The starting design was a 66-residue minibinder that rested mainly its fourth helix against the target, a STAS/SEC14 domain-containing protein from Sphingobium.

Target: MVEIDLLSDPDGIMAIFASGQWELVDVDLLYRNLRIELSRRRAHGRPIRILFDITEALRPSEAVAARTLWQMQRTFQPSDRVAILTNDIDQKKRLRLLLESTNVAVFSSKLPSEMWLTSDIDRPY

Starting binder: MKKLTKEELIEAAEKHDSSKAFKGMDEKTAERFYKKGLKVLNTDEIAYYANDELITMYRIVLASEQ

The two are predicted to dock like this:
Amino acid sequence: MVEIDLLSDPDGIMAIFASGQWELVDVDLLYRNLRIELSRRRAHGRPIRILFDITEALRPSEAVAARTLWQMQRTFQPSDRVAILTNDIDQKKRLRLLLESTNVAVFSSKLPSEMWLTSDIDRPY
Amino acid sequence: MKKLTKEELIEAAEKHDSSKAFKGMDEKTAERFYKKGLKVLNTDEIAYYANDELITMYRIVLASEQ
């Protein structure tokens, strides 16, 4: 189950909450809806700052993870910032390696993720 | 992972940033800057976060001082 929640500015962070077991259809539906919302924000000149909170989600299958990576690559632009929030330390390490050299960063606490999303530094680690 | 003291976190942040914002700063000013940049974190709250993420927060504070 996945929900998009557009939290009130002042920081402009889009929060996306994932829970439970993910399937391929869930990933595709999420990214279709996300691209619609990103198009609206880009039309108003707003920078894209996203917090993917996956702390309540089960670890995805390899197929679902690969589909998600593919969707991310076709959806996000280099000027976007994306933070993934997980409470699984092994997943944090693995995702950081997988997403190295990208504008996607992985955190285990909400505060540092939100600080990075709105900061002037390009690399949080 | 060992929890770092406030002083060790400042030192670690300086190693990852060419800024000298904390170097030579008196303790009162550093503490005020730290709390302002990290909102209301105290010593007990510092121990709550993973060390790598505390370093990230200090890098952000140092960069904002530029």
């Amino acid at each position: 189950m996945v929900e998009i929640d557009l939290l009130s500015d002042p920081d402009g962070i889009m929060a996306i909450f994932a829970s439970g077991q993910w399937e391929l259809v869930d990933v595709d539906l999420l990214y279709r809806n996300l691209r619609i919302e990103l198009s609206r924000r880009r039309a108003h000149g707003r920078p894209i700052r996203i917090l993917f909170d996956i702390t309540e989600a089960l670890r995805p299958s390899e197929a679902v993870a690969a589909r998600t990576l593919w969707q991310m690559q076709r959806t996000f632009q280099p000027s976007d910032r994306v933070a993934i929030l997980t409470n699984d330390i092994d997943q944090k390490k693995r995702l950081r390696l997988l997403l190295e050299s990208t504008n996607v960063a992985v955190f285990s606490s909400k505060l540092p993720s939100e600080m990075w999303l709105t900061s002037d530094i390009d690399r949080p680690y | 992972m060992k929890k770092l003291t406030k002083e060790e976190l400042i030192e670690a942040a300086e190693k990852h940033d060419s800024s000298k914002a904390f170097k030579g700063m008196d303790e009162k000013t550093a503490e005020r800057f730290y709390k302002k940049g990290l909102k209301v974190l105290n010593t007990d709250e510092i121990a709550y976060y993973a060390n790598d993420e505390l370093i990230t927060m200090y890098r952000i504070v140092l960069a904002s001082e530029q």

Every structure and effect on binding described here came from computation, not experiment. The binder's Asp52 and Glu53 formed salt bridges with target Lys92 and Arg96, and Glu53 also hydrogen-bonded to target Ser108 and Ser109. Further along the helix, binder Met57 and Ile60 covered a largely hydrophobic target patch including Leu111, Pro112, Met115, Trp116 and Ile121. Each trial made replacements in the best binder so far, the parent.

Trial 1 changed leucine 38 to tyrosine, glutamate 53 to aspartate and isoleucine 60 to phenylalanine, and the modelled interface deteriorated sharply. No reliable pose emerged. Aspartate has less reach toward the target's basic pair, but its effect could not be separated from the others.

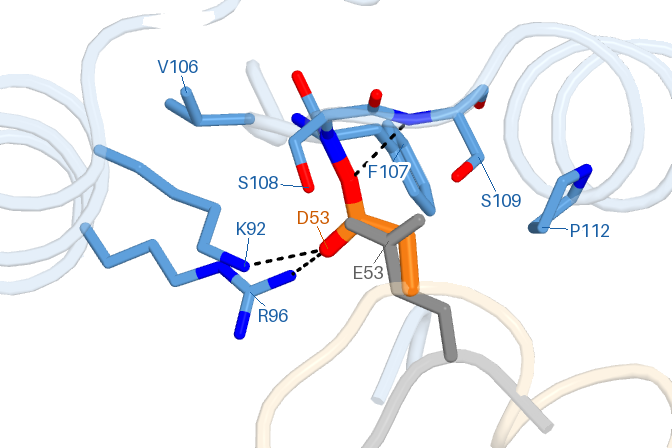
Glutamate 53 to aspartate, with the old side chain gray, the new one orange and target residues, including Lys92 and Arg96, blue. Dashes in these pictures mark polar contacts in a single prediction; the text goes by what most predictions agree on, which may be fewer bonds.

Trial 2 took tyrosine 49 to phenylalanine, aspartate 52 to glutamine and methionine 57 to proline. The modelled interface deteriorated greatly, leaving the binder's placement uncertain. Glutamine removed a salt-bridging charge, and proline probably distorted helix 4.

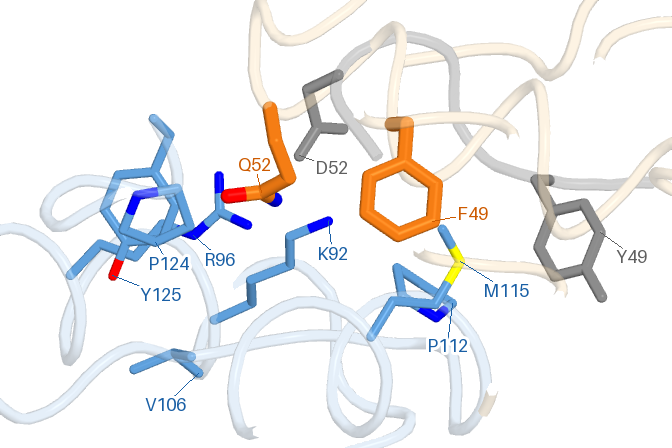
Tyrosine 49 to phenylalanine and aspartate 52 to glutamine, overlaid on the parent's pose, with target Lys92 and Arg96.

With aspartate 52 to glycine, glutamate 53 to leucine and alanine 63 to histidine in trial 3, the modelled interface deteriorated severely. Losing both acids opposite target Lys92 and Arg96 may explain why no dependable pose was found.

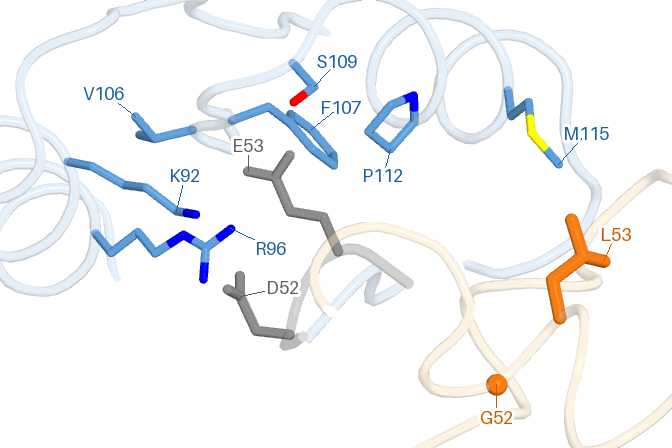
Glutamate 53 to leucine and aspartate 52 to glycine, overlaid on the parent's pose, with target Lys92 and Arg96.

Trial 4 changed leucine 41 to alanine, arginine 59 to phenylalanine and isoleucine 60 to leucine; the modelled interface deteriorated heavily. Phenylalanine's side chain could not reproduce the arginine's hydrogen bond to the backbone of target Pro124, though an uncertain pose left the cause open.

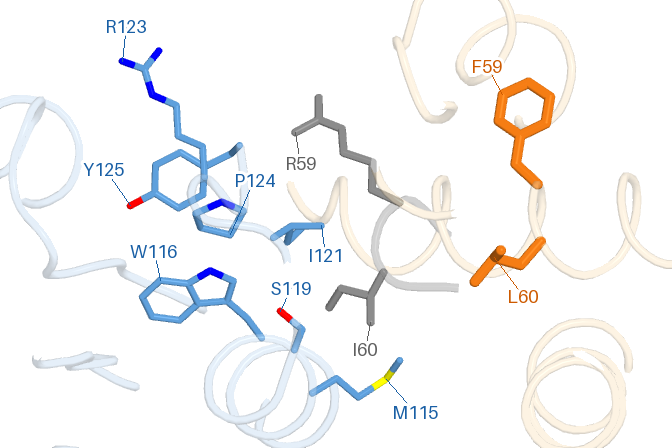
Isoleucine 60 to leucine and arginine 59 to phenylalanine, overlaid on the parent's pose, with target Met115 and Pro124.

Trial 5 changed histidine 16 to valine, threonine 56 to phenylalanine and isoleucine 60 to tyrosine. The modelled interface improved greatly, and this design became the parent. Where the threonine had touched only target Pro124, phenylalanine gave up a hydrogen bond but also reached target Pro112, Met115, Trp116 and Ile121. Binder Tyr60 lay against target Met115, Ser119 and Ile121, while binder Val16, in a loop, made no lasting contact. The pose shifted, letting the backbones of binder Ala21 and Lys23 bond to target Asp120, while binder Tyr49 left target Leu111 and binder Arg59 lost its bond to target Pro124. Burying a ring in the hydrophobic patch plausibly helped, although no replacement was tested alone.

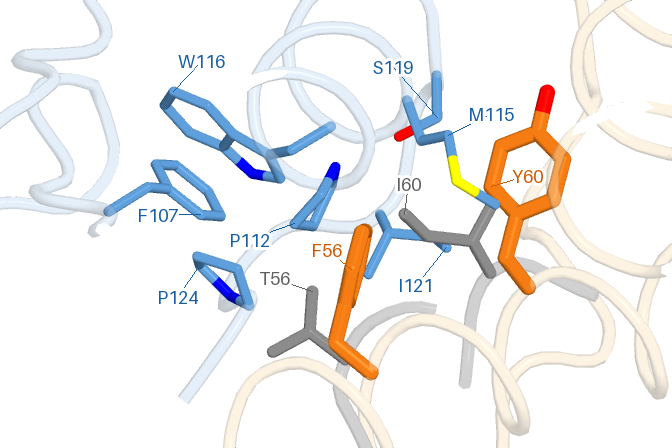
Threonine 56 to phenylalanine and isoleucine 60 to tyrosine, with target Met115, Trp116 and Ile121.

In trial 6, phenylalanine 22 to histidine, lysine 36 to phenylalanine and tyrosine 49 to threonine made the modelled interface deteriorate sharply. The small threonine only grazed target Ser109 and no longer reached Pro112. Binder Ala21 also lost hold of target Asp120 and Ile121, perhaps because the neighbouring histidine disturbed its loop.

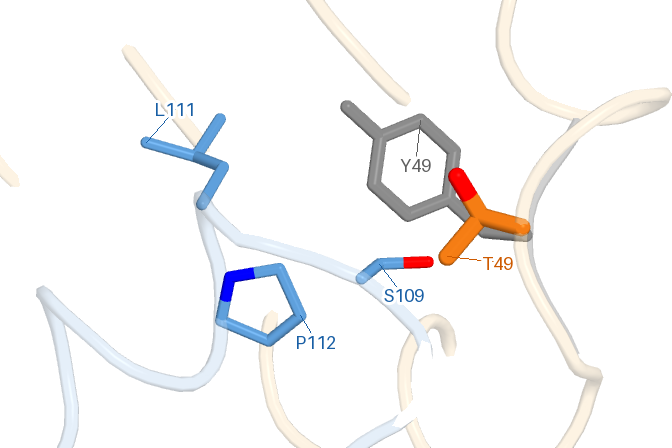
Tyrosine 49 to threonine, with target Ser109, Leu111 and Pro112.

Trial 7 took arginine 32 to threonine, glycine 37 to isoleucine and methionine 57 to valine, and the modelled interface deteriorated greatly. On helix 2, the isoleucine gained packing against target Met115, but the arginine's salt bridge to target Asp11 disappeared. Valine fell short of target Leu111, and other contacts loosened, apparently outweighing the gain.

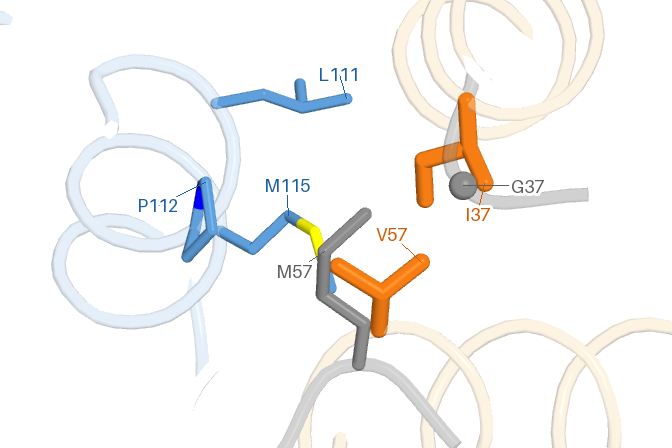
Methionine 57 to valine and glycine 37 to isoleucine, with target Leu111, Pro112 and Met115.

After tyrosine 49 to isoleucine, aspartate 52 to asparagine and glutamate 53 to methionine in trial 8, the modelled interface deteriorated severely. The binder could not be placed reliably, probably because neutral side chains cannot form salt bridges with the target's basic pair.

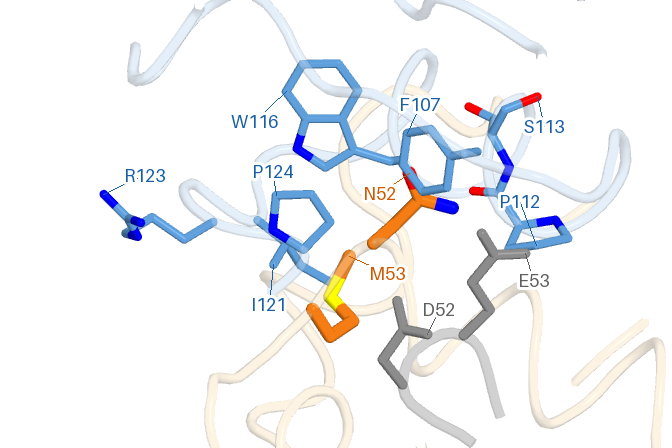
Glutamate 53 to methionine and aspartate 52 to asparagine, overlaid on the parent's pose, with target Phe107 and Pro112.

Trial 9 changed alanine 21 to lysine, threonine 29 to tyrosine and glutamate 53 to serine. The modelled interface deteriorated heavily, without a settled pose. Serine lacks glutamate's charge and reach, and tyrosine may have crowded target Thr118, where the threonine had rested.

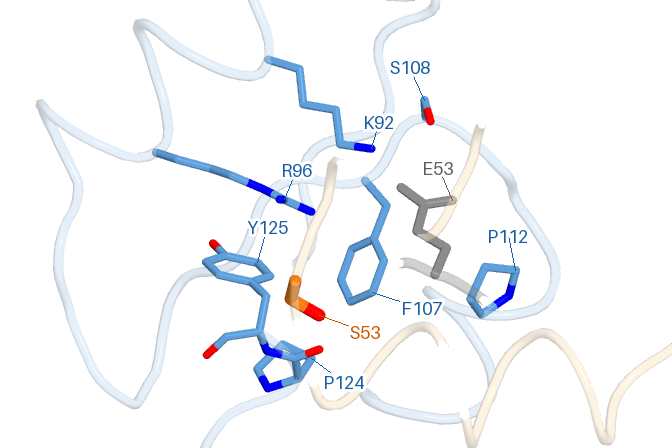
Glutamate 53 to serine, overlaid on the parent's pose, with target Lys92, Arg96 and Ser108.

Trial 10 combined lysine 20 to serine, glycine 24 to proline and glutamate 53 to glutamine; the modelled interface deteriorated sharply, and the pose became unreliable. Glutamine keeps glutamate's size, suggesting that charge mattered, though proline could also have strained the loop beside target Asp120.

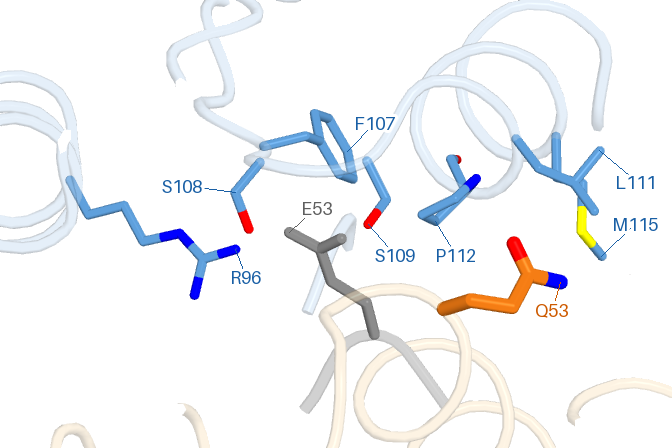
Glutamate 53 to glutamine, with target Arg96, Ser108 and Ser109.

With phenylalanine 33 to tyrosine, aspartate 52 to glutamate and arginine 59 to glycine in trial 11, the modelled interface deteriorated greatly. No trustworthy pose was available to explain why. Glycine may have destabilised helix 4 while removing the arginine that bonded to the backbone of target Arg123.

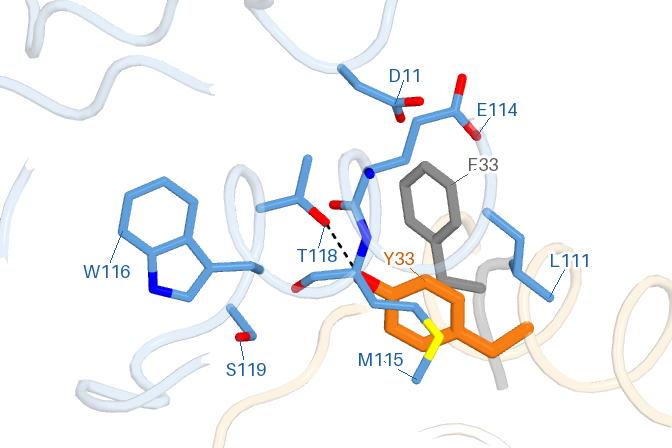
Phenylalanine 33 to tyrosine, with target Asp11, Glu114 and Met115.

Trial 12 took phenylalanine 33 to glycine, glutamate 53 to aspartate and tyrosine 60 to arginine, and the modelled interface deteriorated severely. Two rings that had flanked target Met115 were gone, one exchanged for a charge, which likely contributed to the uncertain placement.

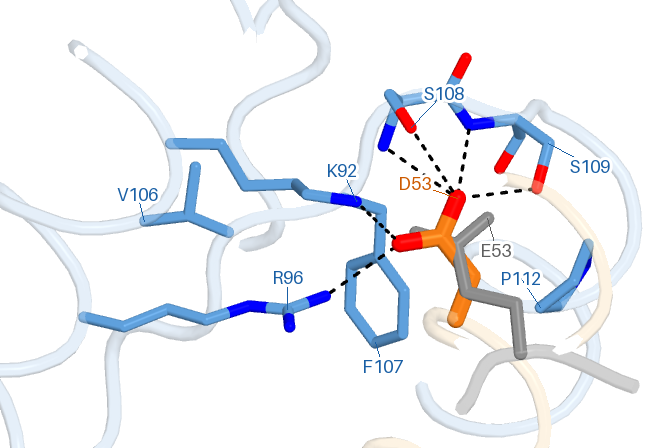
Glutamate 53 to aspartate, with target Lys92, Arg96 and Ser109.

Trial 13 changed lysine 36 to glycine, phenylalanine 56 to asparagine and methionine 57 to leucine. The modelled interface deteriorated heavily, yielding no clear pose. All three original residues had touched the target's hydrophobic patch, which a small, polar asparagine probably suited poorly.

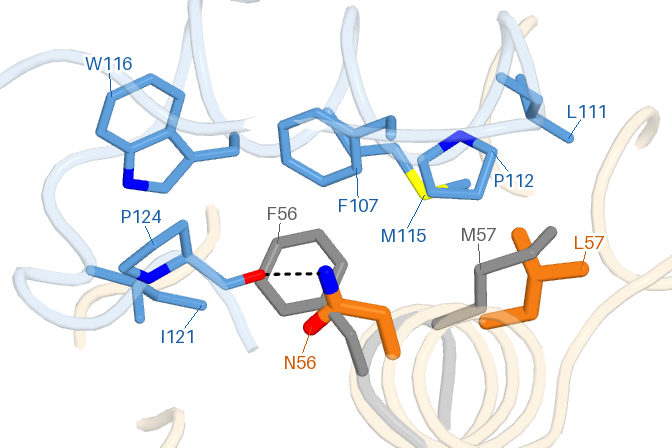
Phenylalanine 56 to asparagine and methionine 57 to leucine, with target Pro112, Met115 and Trp116.

In trial 14, phenylalanine 33 to leucine, aspartate 52 to lysine and glutamate 53 to arginine made the modelled interface deteriorate sharply. The binder found no dependable position, presumably because its new positive charges repelled target Lys92 and Arg96.

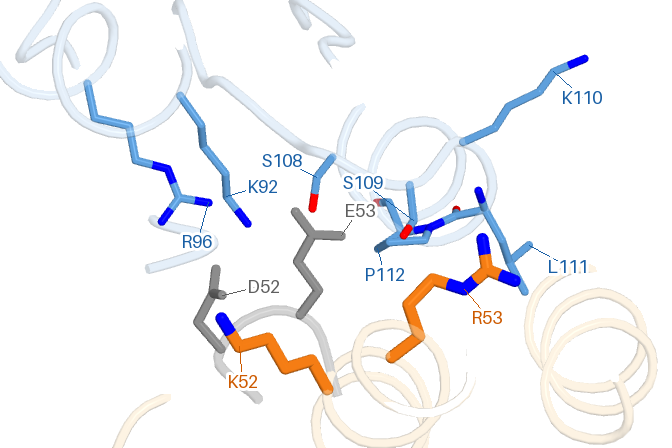
Glutamate 53 to arginine and aspartate 52 to lysine, overlaid on the parent's pose, with target Lys92 and Arg96.

Trial 15 took glycine 24 to asparagine, phenylalanine 33 to tyrosine and tyrosine 60 to phenylalanine. The modelled interface improved, and all three replacements passed into the new parent. Binder Tyr33 kept the ring's packing against target Asp11, Leu111, Glu114, Met115 and Thr118 and added a hydrogen bond to that aspartate, a natural partner for a hydroxyl. The backbone of binder Asn24 bonded to target Asp120, and binder Phe60 retained the tyrosine's contacts. The added bonds may explain the gain, but the individual contributions were unresolved.

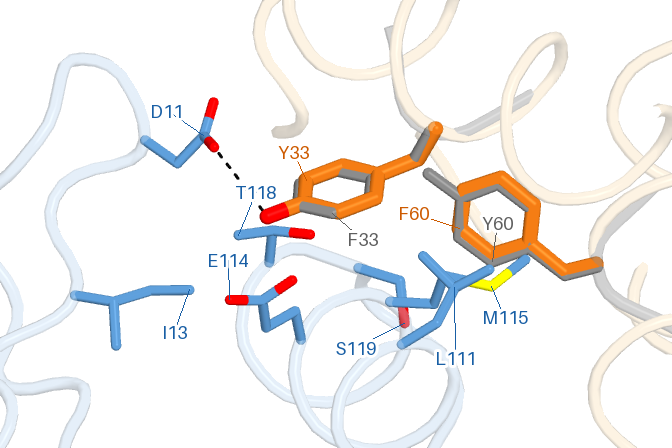
Phenylalanine 33 to tyrosine and tyrosine 60 to phenylalanine, with target Asp11, Met115 and Ser119.

Trial 16 combined phenylalanine 22 to serine, lysine 36 to phenylalanine and valine 40 to phenylalanine; the modelled interface deteriorated greatly. Both new rings met target Leu111, but binder Ala21 slipped off target Ile121 and binder Asn24 lost its bond to target Asp120. As in trial 6, binder Phe22 may have been supporting its loop, although both trials also put phenylalanine at position 36.

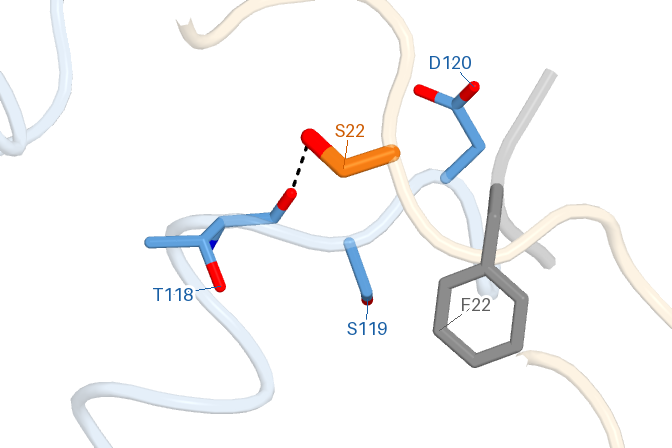
Phenylalanine 22 to serine, with target Thr118, Ser119 and Asp120.

After asparagine 24 to glycine, tyrosine 33 to phenylalanine and glutamate 53 to aspartate in trial 17, the modelled interface deteriorated. Aspartate kept the salt bridges and hydrogen bonds but stopped packing against target Phe107 and Ser108. Phenylalanine lost the hydrogen bond to target Asp11, while glycine kept the one to target Asp120. Either loss could have contributed.

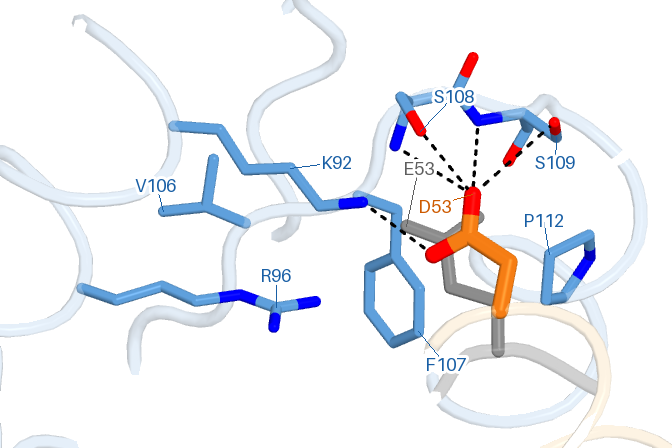
Glutamate 53 to aspartate, with target Lys92, Arg96, Phe107 and Ser108.

Trial 18 changed lysine 36 to aspartate, phenylalanine 56 to aspartate and phenylalanine 60 to tyrosine, and the modelled interface deteriorated severely. No pose was convincing, probably because charged carboxylates are costly to bury against the target's hydrophobic patch.

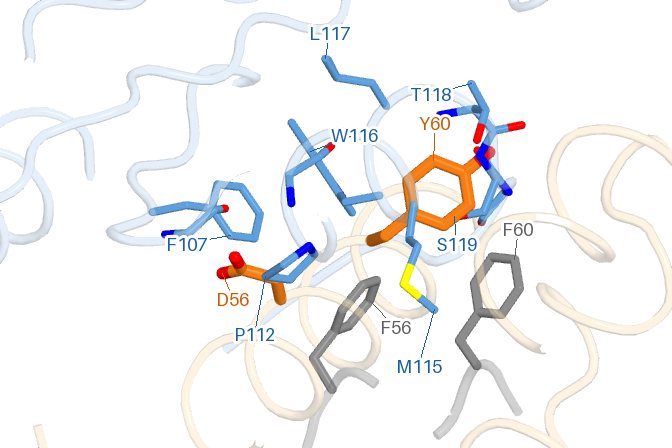
Phenylalanine 60 to tyrosine and phenylalanine 56 to aspartate, overlaid on the parent's pose, with target Met115 and Trp116.

Trial 19 took methionine 25 to lysine, arginine 32 to leucine and phenylalanine 56 to aspartate. The modelled interface deteriorated heavily, leaving the pose in doubt. An acid again displaced the central ring and leucine could not form a salt bridge with target Asp11, both plausible causes.

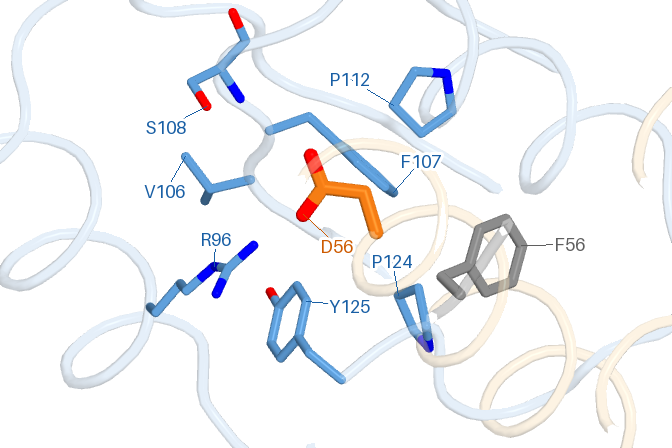
Phenylalanine 56 to aspartate, overlaid on the parent's pose, with target Phe107, Pro112 and Pro124.

The best design came from trial 15, with a confidently modelled interface that had improved greatly over the start. It carried histidine 16 to valine, glycine 24 to asparagine, phenylalanine 33 to tyrosine, threonine 56 to phenylalanine and isoleucine 60 to phenylalanine.

Final binder: MKKLTKEELIEAAEKVDSSKAFKNMDEKTAERYYKKGLKVLNTDEIAYYANDELIFMYRFVLASEQ

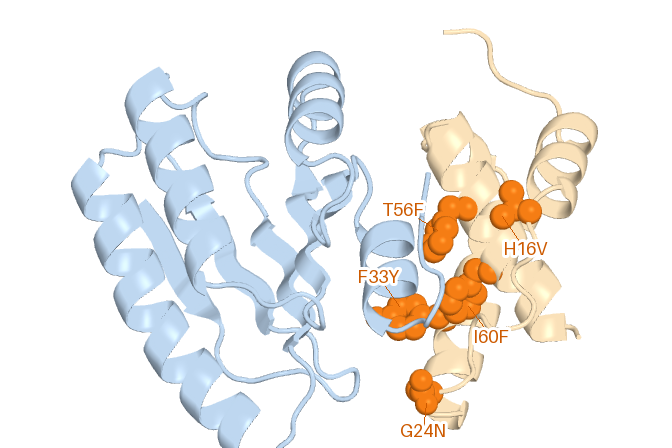
The whole final complex, with the target pale blue, the binder pale orange and side chains differing from the start as orange spheres.

The predictions favored acids at binder positions 52 and 53, best seen as aspartate and glutamate respectively, facing target Lys92 and Arg96. Over the hydrophobic patch around target Met115, they favored large nonpolar side chains: binder Phe56, Met57 and Phe60. At the edges, they favored binder Arg32 and Tyr33 as polar partners for target Asp11, binder Tyr49 against target Ser109 and Pro112, and a loop at binder positions 21 to 24 offering its backbone to target Asp120. Since replacements came in groups, these preferences remained inferences. The predictions went against designs that neutralised or reversed the acidic pair, put a small polar or charged residue at position 56, placed proline or glycine in helix 4, or loosened that loop.